An aspartate on an exposed loop stands out at this site on the Sporosarcina sensory transduction regulator. In the starting complex, two arginines and a tyrosine of a nanobody binder converge on it, while the binder's loops cover a neighbouring strand, loop and helix.

Target sequence: MINSEIFSKKLMEDDILMERTQDEDGVYFRVRQTLDYGNDVVVAVFFTNSESIVDINIFNIVQINNPAKKAELHSLLNEFNEKFRYIKFIDFDGHVAAQYSYNIEDHFNPQAVINYIGLFLNAAEKVYPALIELKKA

Starting nanobody: DVQLQASGGGSVQAGGSLRLSCVASQNLSSIFRVGWYRQVPGSQRERVALIWAGYIDYAGSVEGRFTISRDNAKNSIYLQMNNLKPEDSAVYYCRAANNGAYWGQGTQVTVSS

This is the structural model for those sequences.
């Protein structure tokens, strides 16, 4: 059983509903989540075609398009990346997202992915007030 | 719409225990972020415990003393509060969120010295 199917089975066993999509690059699992401040993020778990790499993403944390704020944003993201293990907060041309990628070596543990999602949703939530304050300034 | 009803608050002396319950009007899947929050008048609401698909997080101030759990068969979320301190006095709220968020009404916890 390939790793994305192992993950799909785990989601089903745990009654976790995520939208599964397959494209040319691999398999995505997506779900929208409303965080404590009322903001919505998108969880995206991606398995490459080789089934040996998993990407765990939190998309739509904030959008900050003002170029005058770019330097301060990057300094703030660097500060976050010093605080949180595993995850990286990244500016994708104004779209602030977070990502963790790793290589699946011997035995894929789908519970570990679920645990990372929970941890990363919590991290995205904790950084949101500073990001929204920067956006509004 | 999900309706949440919180109960189990009350008065207790420091060092005591209380168990809060929150009952949902319908079955909540494990994808719901469910948690307990507390608010002292004049302060912002603080999350004290969260459970999502088996992932659990606690505020540092309650870790080791509070335990969150959920029973999906009973549509219920619980907060076991042990070794209570006066600082734990607050109105406690439960929240469930997936694509949208729902709050229960508060239940008062008062911890006396």
């Amino acid at each position: 059983m390939i790793n994305s199917e192992i993950f799909s089975k785990k989601l089903m066993e745990d009654d976790i509903l995520m939208e599964r999509t397959q494209d040319e690059d691999g398999v995505y699992f997506r779900v929208r989540q409303t965080l404590d401040y009322g903001n919505d993020v998108v969880v995206a778990v991606f398995f490459t075609n080789s089934e040996s790499i998993v990407d765990i993403n939190i998309f739509n944390i904030v959008q900050i398009n003002n170029p005058a704020k770019k330097a301060e944003l990057h300094s703030l993201l660097n500060e976050f990346n010093e605080k949180f293990r595993y995850i990286k907060f990244i500016d994708f041309d104004g779209h602030v997202a977070a990502q963790y990628s790793y290589n699946i070596e011997d035995h894929f543990n789908p519970q570990a992915v679920i645990n990372y999602i929970g941890l990363f949703l919590n991290a995205a939530e904790k950084v949101y007030p500073a990001l929204i304050e920067l956006k509004k300034a | 719409d999900v309706q949440l009803q919180a109960s189990g608050g009350g008065s207790v002396q420091a060092g005591g225990s209380l168990r809060l319950s929150c009952v949902a009007s319908q079955n909540l899947s494990s994808i719901f972020r469910v948690g307990w929050y507390r608010q002292v008048p004049g302060s912002q609401r603080e999350r004290v415990a969260l459970i999502w698909a088996g992932y659990i997080d606690y505020a540092g101030s309650v870790e080791g003393r509070f335990t969150i759990s959920r029973d999906n068969a009973k549509n219920s979320i619980y907060l076991q509060m042990n070794n209570l301190k006066p600082e734990d006095s607050a109105v406690y709220y439960c929240r469930a969120a997936n694509n949208g968020a729902y709050w229960g009404q508060g239940t008062q916890v008062t911890v006396s010295s």

All structures and outcomes here are computed, and none has been checked by experiment. Residues are numbered sequentially along each chain, without an antibody numbering scheme. Each candidate is compared with the working design, the best one so far.

## Candidate 1: position 55

If the binder takes on Y to F at position 55, its predicted engagement is about the same, and the edit is set aside. This CDR2 ring lies against target helix residues G118 and L119. Phenylalanine keeps both contacts and also reaches N122, so the hydroxyl seems dispensable.

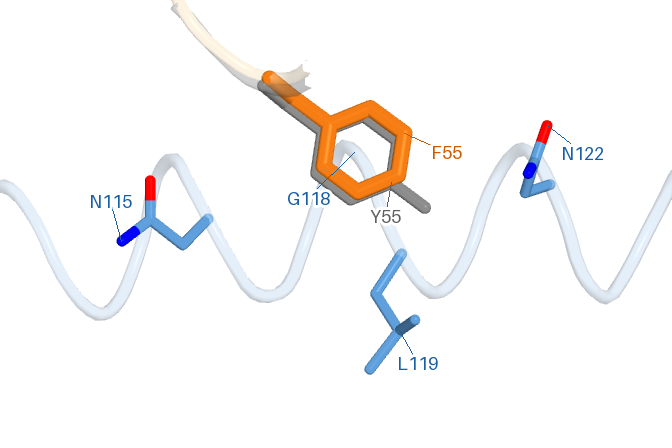
Y to F at position 55 beside target G118, L119 and N122, with the old side chain gray, the new one orange and target residues blue. These views use one predicted model apiece and draw its polar contacts as dashes; the description keeps to bonds found in a majority of the models.

## Candidate 2: positions 29 and 100

S to N at position 29 with G to Q at position 100 is expected to leave affinity intact, and neither is kept. In CDR1, asparagine rests on target D15 and L17, where serine only grazes D15. In CDR3, position 100 bonds to target T34 through its backbone, which glutamine does too.

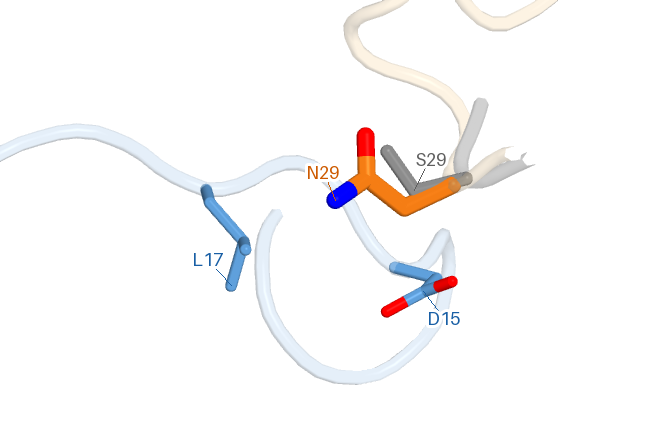
S to N at position 29, near target D15 and L17.

## Candidate 3: position 55

Swapped into the working design, Y to N at position 55 sharply impairs predicted binding. No reliable pose emerges. A short polar amide probably cannot replace a broad ring against target G118 and L119.

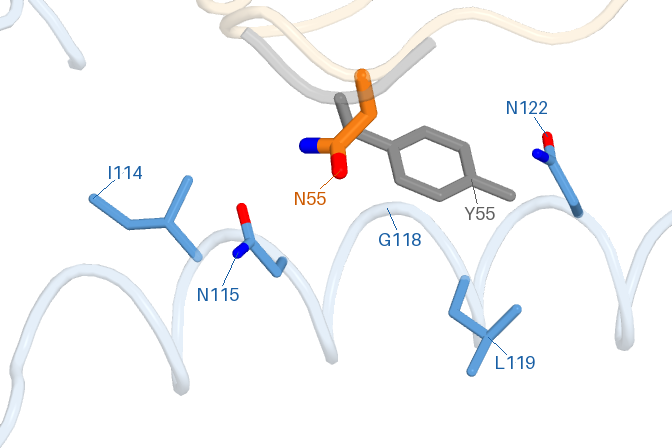
Y to N at position 55, near target G118, L119 and N122.

## Candidate 4: position 30

With S to I at position 30, predicted affinity sinks below the working design's, and the binder's placement becomes uncertain. The CDR1 serine hydrogen-bonds to the backbone of target D14 and pairs backbones with D15. Isoleucine has no hydroxyl to supply the first bond.

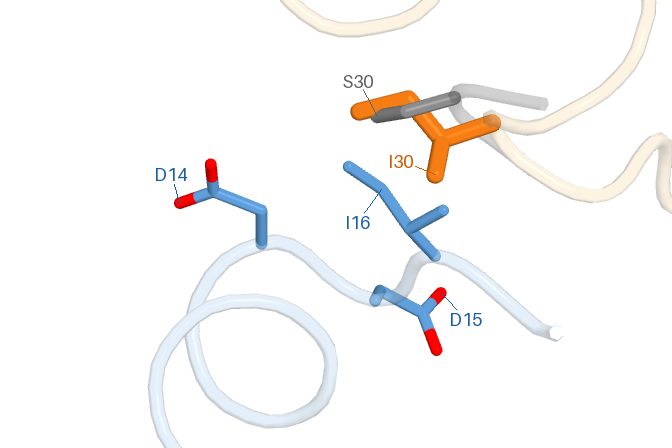
S to I at position 30, near target D14, D15 and I16.

## Candidate 5: position 52

If the binder takes on W to N at position 52, its engagement will likely be severely impaired. The CDR2 tryptophan hydrogen-bonds to target Q33 and covers I114, I117 and G118. The variant finds no dependable pose, plausibly because asparagine leaves that hydrophobic surface uncovered.

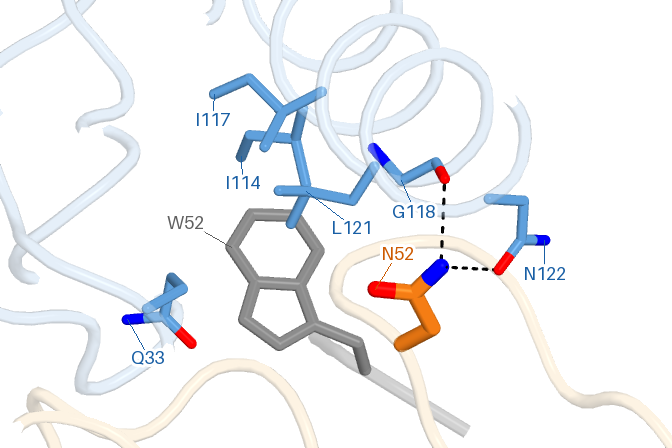
W to N at position 52, near target Q33, I114, I117 and G118.

## Candidate 6: position 98

N to L at position 98 is expected to raise affinity, and this becomes the working design. The CDR3 residue keeps its backbone bonds to target T34 but gives up a hydrogen bond to Q33. Leucine makes no evident new contact, so the contacts leave the gain unexplained.

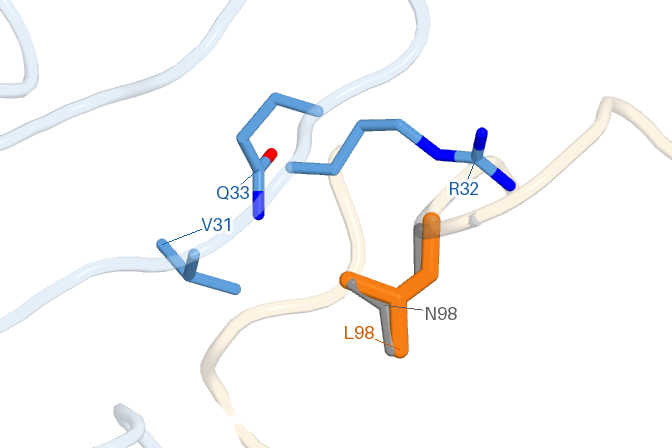
N to L at position 98, near target V31, R32 and Q33.

## Candidate 7: positions 31 and 99

Swapped in together, I to T at position 31 and N to S at position 99 boost predicted binding, and both are carried forward. In CDR1, threonine trades packing on target I16, M18 and V31 for a hydrogen bond to the L17 backbone, keeping its own backbone bond to Q33.

In CDR3, serine only brushes target R32 and T34, where asparagine rests on R32. Binder W52 also loses its bond to target Q33. The new threonine bond may help, but neither edit is tested alone.

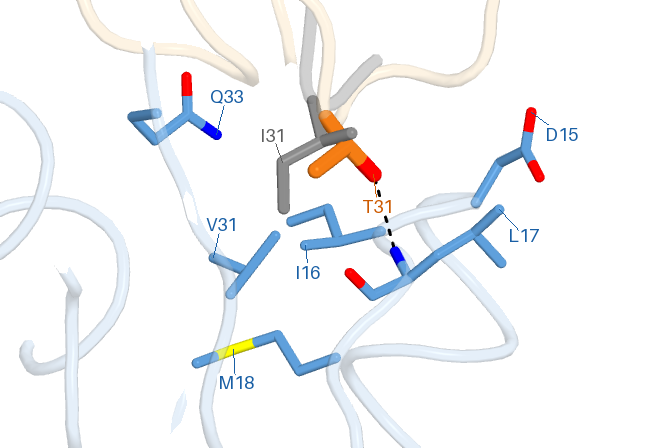
I to T at position 31, near target I16, L17, M18, V31 and Q33.

## Candidate 8: position 98

With L to N at position 98, predicted affinity falls, so leucine stays. Both residues make the same backbone bonds to target T34, and asparagine does not recover its bond to Q33. Partly burying an unpaired amide may be costly, though the contacts do not establish this.

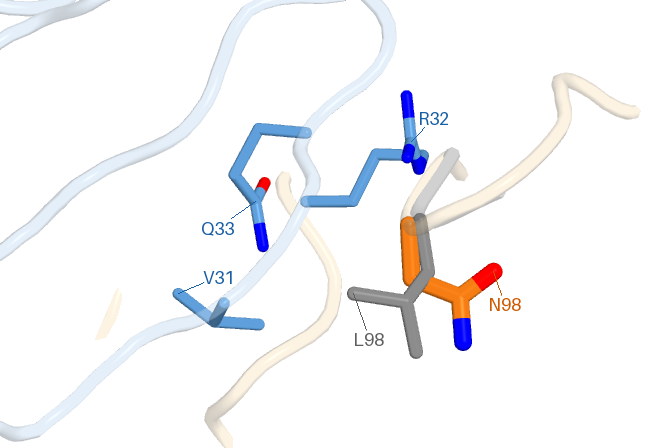
L to N at position 98, near target V31, R32 and Q33.

## Candidate 9: positions 31 and 52

If the binder takes on T to V at position 31 and W to L at position 52, its engagement will likely be much weaker. Valine loses the bonds to target L17 and Q33. Leucine sits on L121 and N122, away from tryptophan's patch at I114, I117 and G118. The pose shifts, and binder S30 loses its bonds to target D14 and D15. Either edit could be responsible.

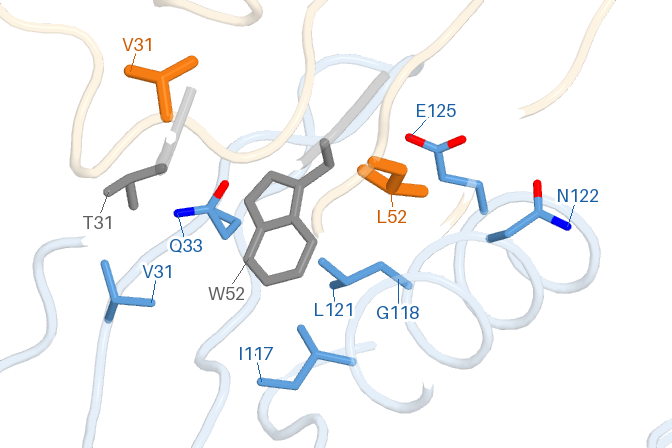
W to L at position 52 and T to V at position 31, near target Q33, I117, G118, L121 and N122.

## Candidate 10: positions 30 and 98

S to R at position 30 with L to N at position 98 is expected to lower affinity greatly. Arginine leans on target D14 and keeps the backbone pairing with D15, but loses serine's bond to the D14 backbone. Asparagine retains the T34 bonds. The drop exceeds that of the position 98 edit alone, suggesting that arginine adds harm despite its acidic neighbours.

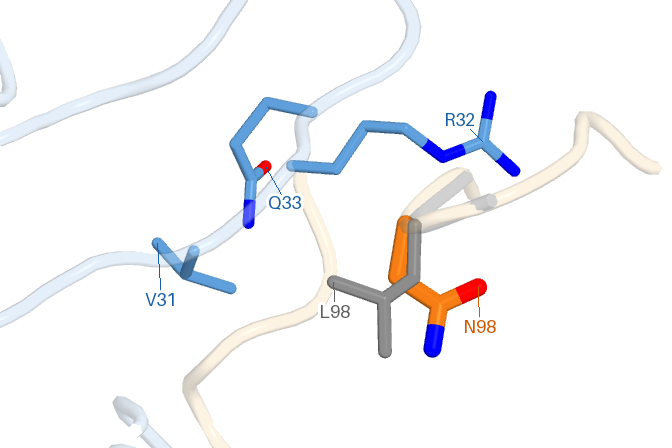
L to N at position 98, near target V31, R32 and Q33.

## Candidate 11: position 55

Swapped into the current working design, Y to F at position 55 hardly alters predicted binding and is not adopted. Both rings cover target G118, L119 and N122. Binder D57 gains a hydrogen bond to N122, with no clear benefit.

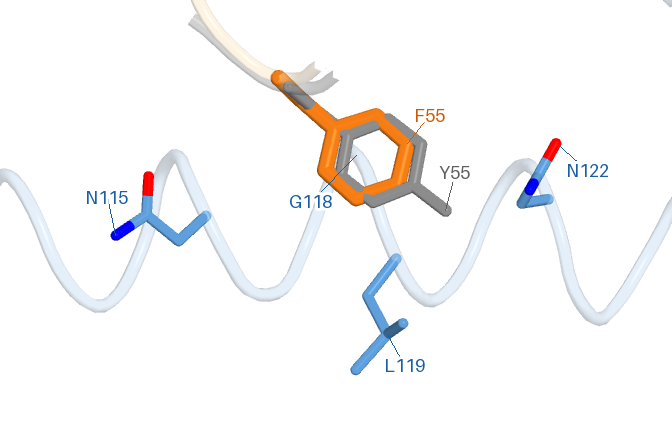
Y to F at position 55, near target G118, L119 and N122.

## Candidate 12: position 32

With F to Y at position 32, affinity probably stays level in the prediction, so phenylalanine remains. Neither ring makes lasting contact with the target from this CDR1 position, which likely leaves the added hydroxyl little to do.

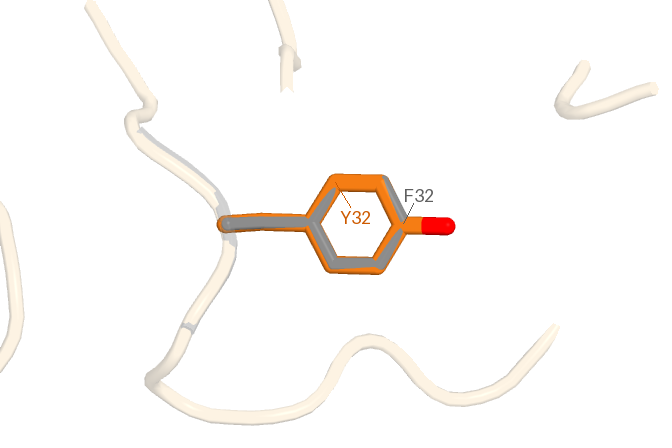
F to Y at position 32, with no target residue close enough to draw.

## Candidate 13: positions 29 and 55

If the binder takes on S to F at position 29 and Y to G at position 55, its engagement will likely be badly impaired. No trustworthy pose is found. Phenylalanine adds bulk where serine meets target D15 and L17, while glycine removes the ring from G118, L119 and N122. Ring loss fits candidate 3, but the two effects cannot be separated.

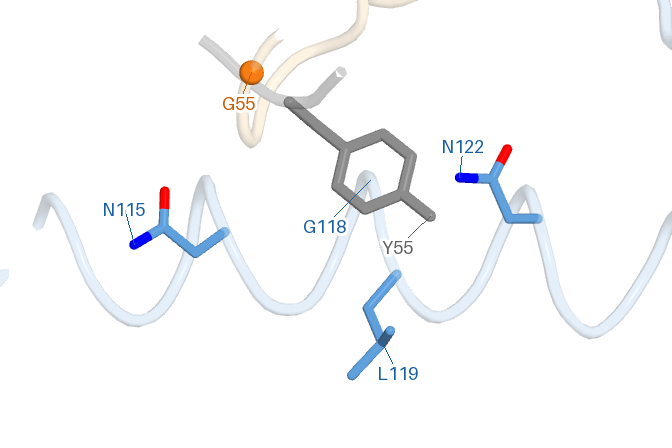
Y to G at position 55, near target G118, L119 and N122.

## Candidate 14: positions 30 and 95

S to H at position 30 with R to Y at position 95 is expected to cut affinity steeply, and the pose is unresolved. Histidine replaces the serine bonded to target D14. Tyrosine replaces a CDR3 arginine that bonds to the target's L35 backbone and forms a salt bridge with D36, the loop aspartate. Either loss could matter.

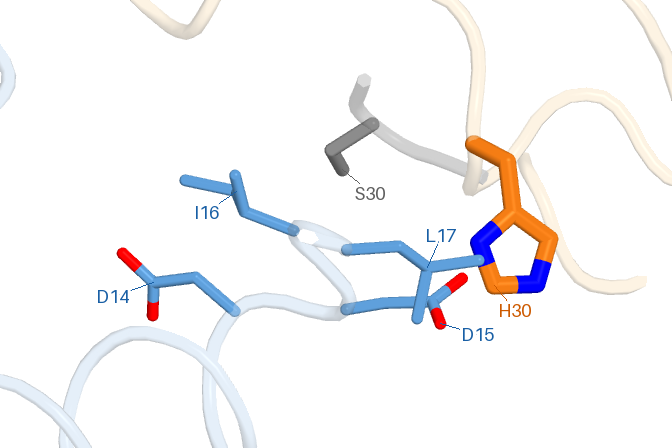
S to H at position 30, laid onto the earlier design's pose, near target D14, D15, I16 and L17.

## Candidate 15: positions 53 and 55

Swapped in together, A to P at position 53 and Y to F at position 55 improve predicted binding, giving a new working design. Proline touches target I16 as alanine does, and the ring keeps G118, L119 and N122. Since phenylalanine alone is neutral, proline probably drives the gain, perhaps by stiffening CDR2. The contacts themselves offer no explanation.

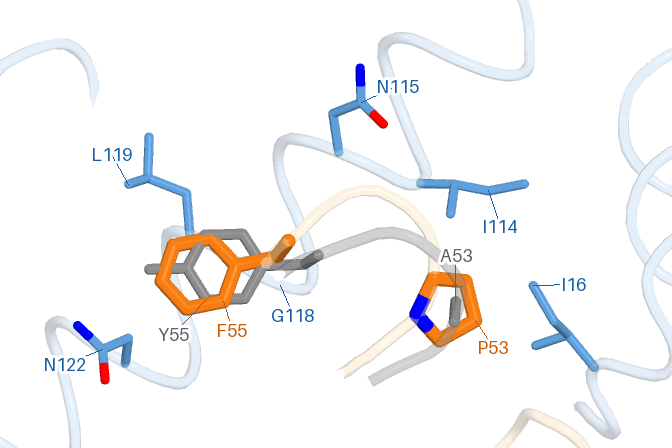
Y to F at position 55 and A to P at position 53, near target I16, G118, L119 and N122.

## Candidate 16: positions 30 and 99

With S to L at position 30 and S to D at position 99, predicted affinity drops below the working design's. Leucine keeps the backbone pairing with target D15 but loses the bond to D14. Aspartate gains a salt bridge with target R32, yet sits near the like-charged D40. The lost bond and the repulsion may together outweigh the bridge.

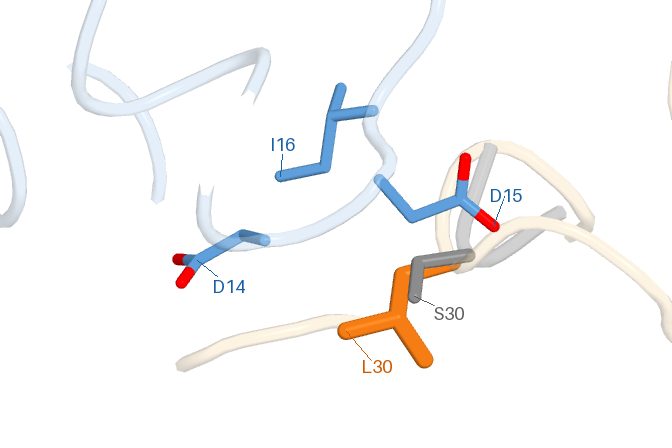
S to L at position 30, near target D14, D15 and I16.

## Candidate 17: position 29

If the binder takes on S to E at position 29, its engagement will likely weaken, so serine stays. Glutamate adds contact with target D15 to the existing one with L17, but brings negative charge to an acidic loop, which may be unfavourable. Binder R33 and R47 also lose packing on target L35 and D36, respectively.

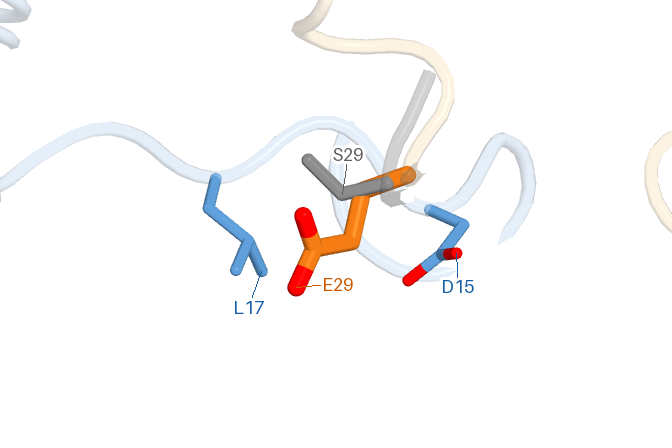
S to E at position 29, near target D15 and L17.

## What this target wants

The best design is candidate 15, which carries T31, P53, F55, L98 and S99. It has a confidently modelled interface and is predicted to bind far better than the start.

Final nanobody: DVQLQASGGGSVQAGGSLRLSCVASQNLSSTFRVGWYRQVPGSQRERVALIWPGFIDYAGSVEGRFTISRDNAKNSIYLQMNNLKPEDSAVYYCRAALSGAYWGQGTQVTVSS

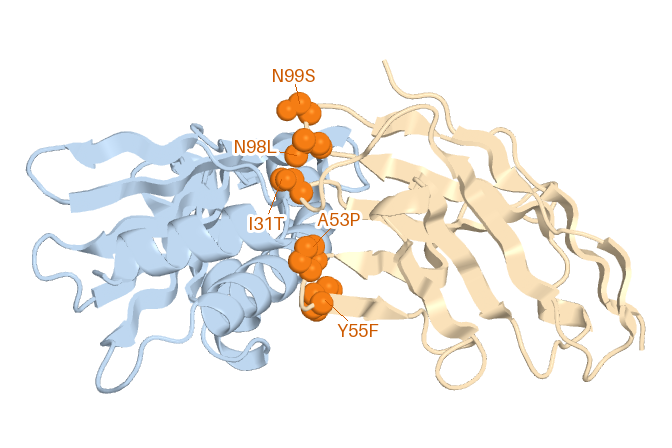
The whole final complex, with the target pale blue, the binder pale orange and side chains that differ from the start as orange spheres.

The predictions favor large aromatics against the target helix: binder W52 over I117 and G118, and F or Y at position 55 over G118, L119 and N122. Proline suits position 53, beside target I16. Along the target's D14 to L17 loop, they favor small hydroxyl residues that bond to its backbone, with serine at binder position 30 and, less certainly, threonine at 31.

In CDR3, binder positions 98 and 100 hold target T34 through their backbones, with leucine preferred to asparagine at 98. Binder Y37, R47 and R95 surround target D36, while R33 and R47 pair with E125. These contacts persist from start to finish, though none is tested alone.

The predictions argue against small side chains at binder positions 52 and 55, bulkier replacements for serine at 30, and glutamate at 29 beside the target's acidic loop.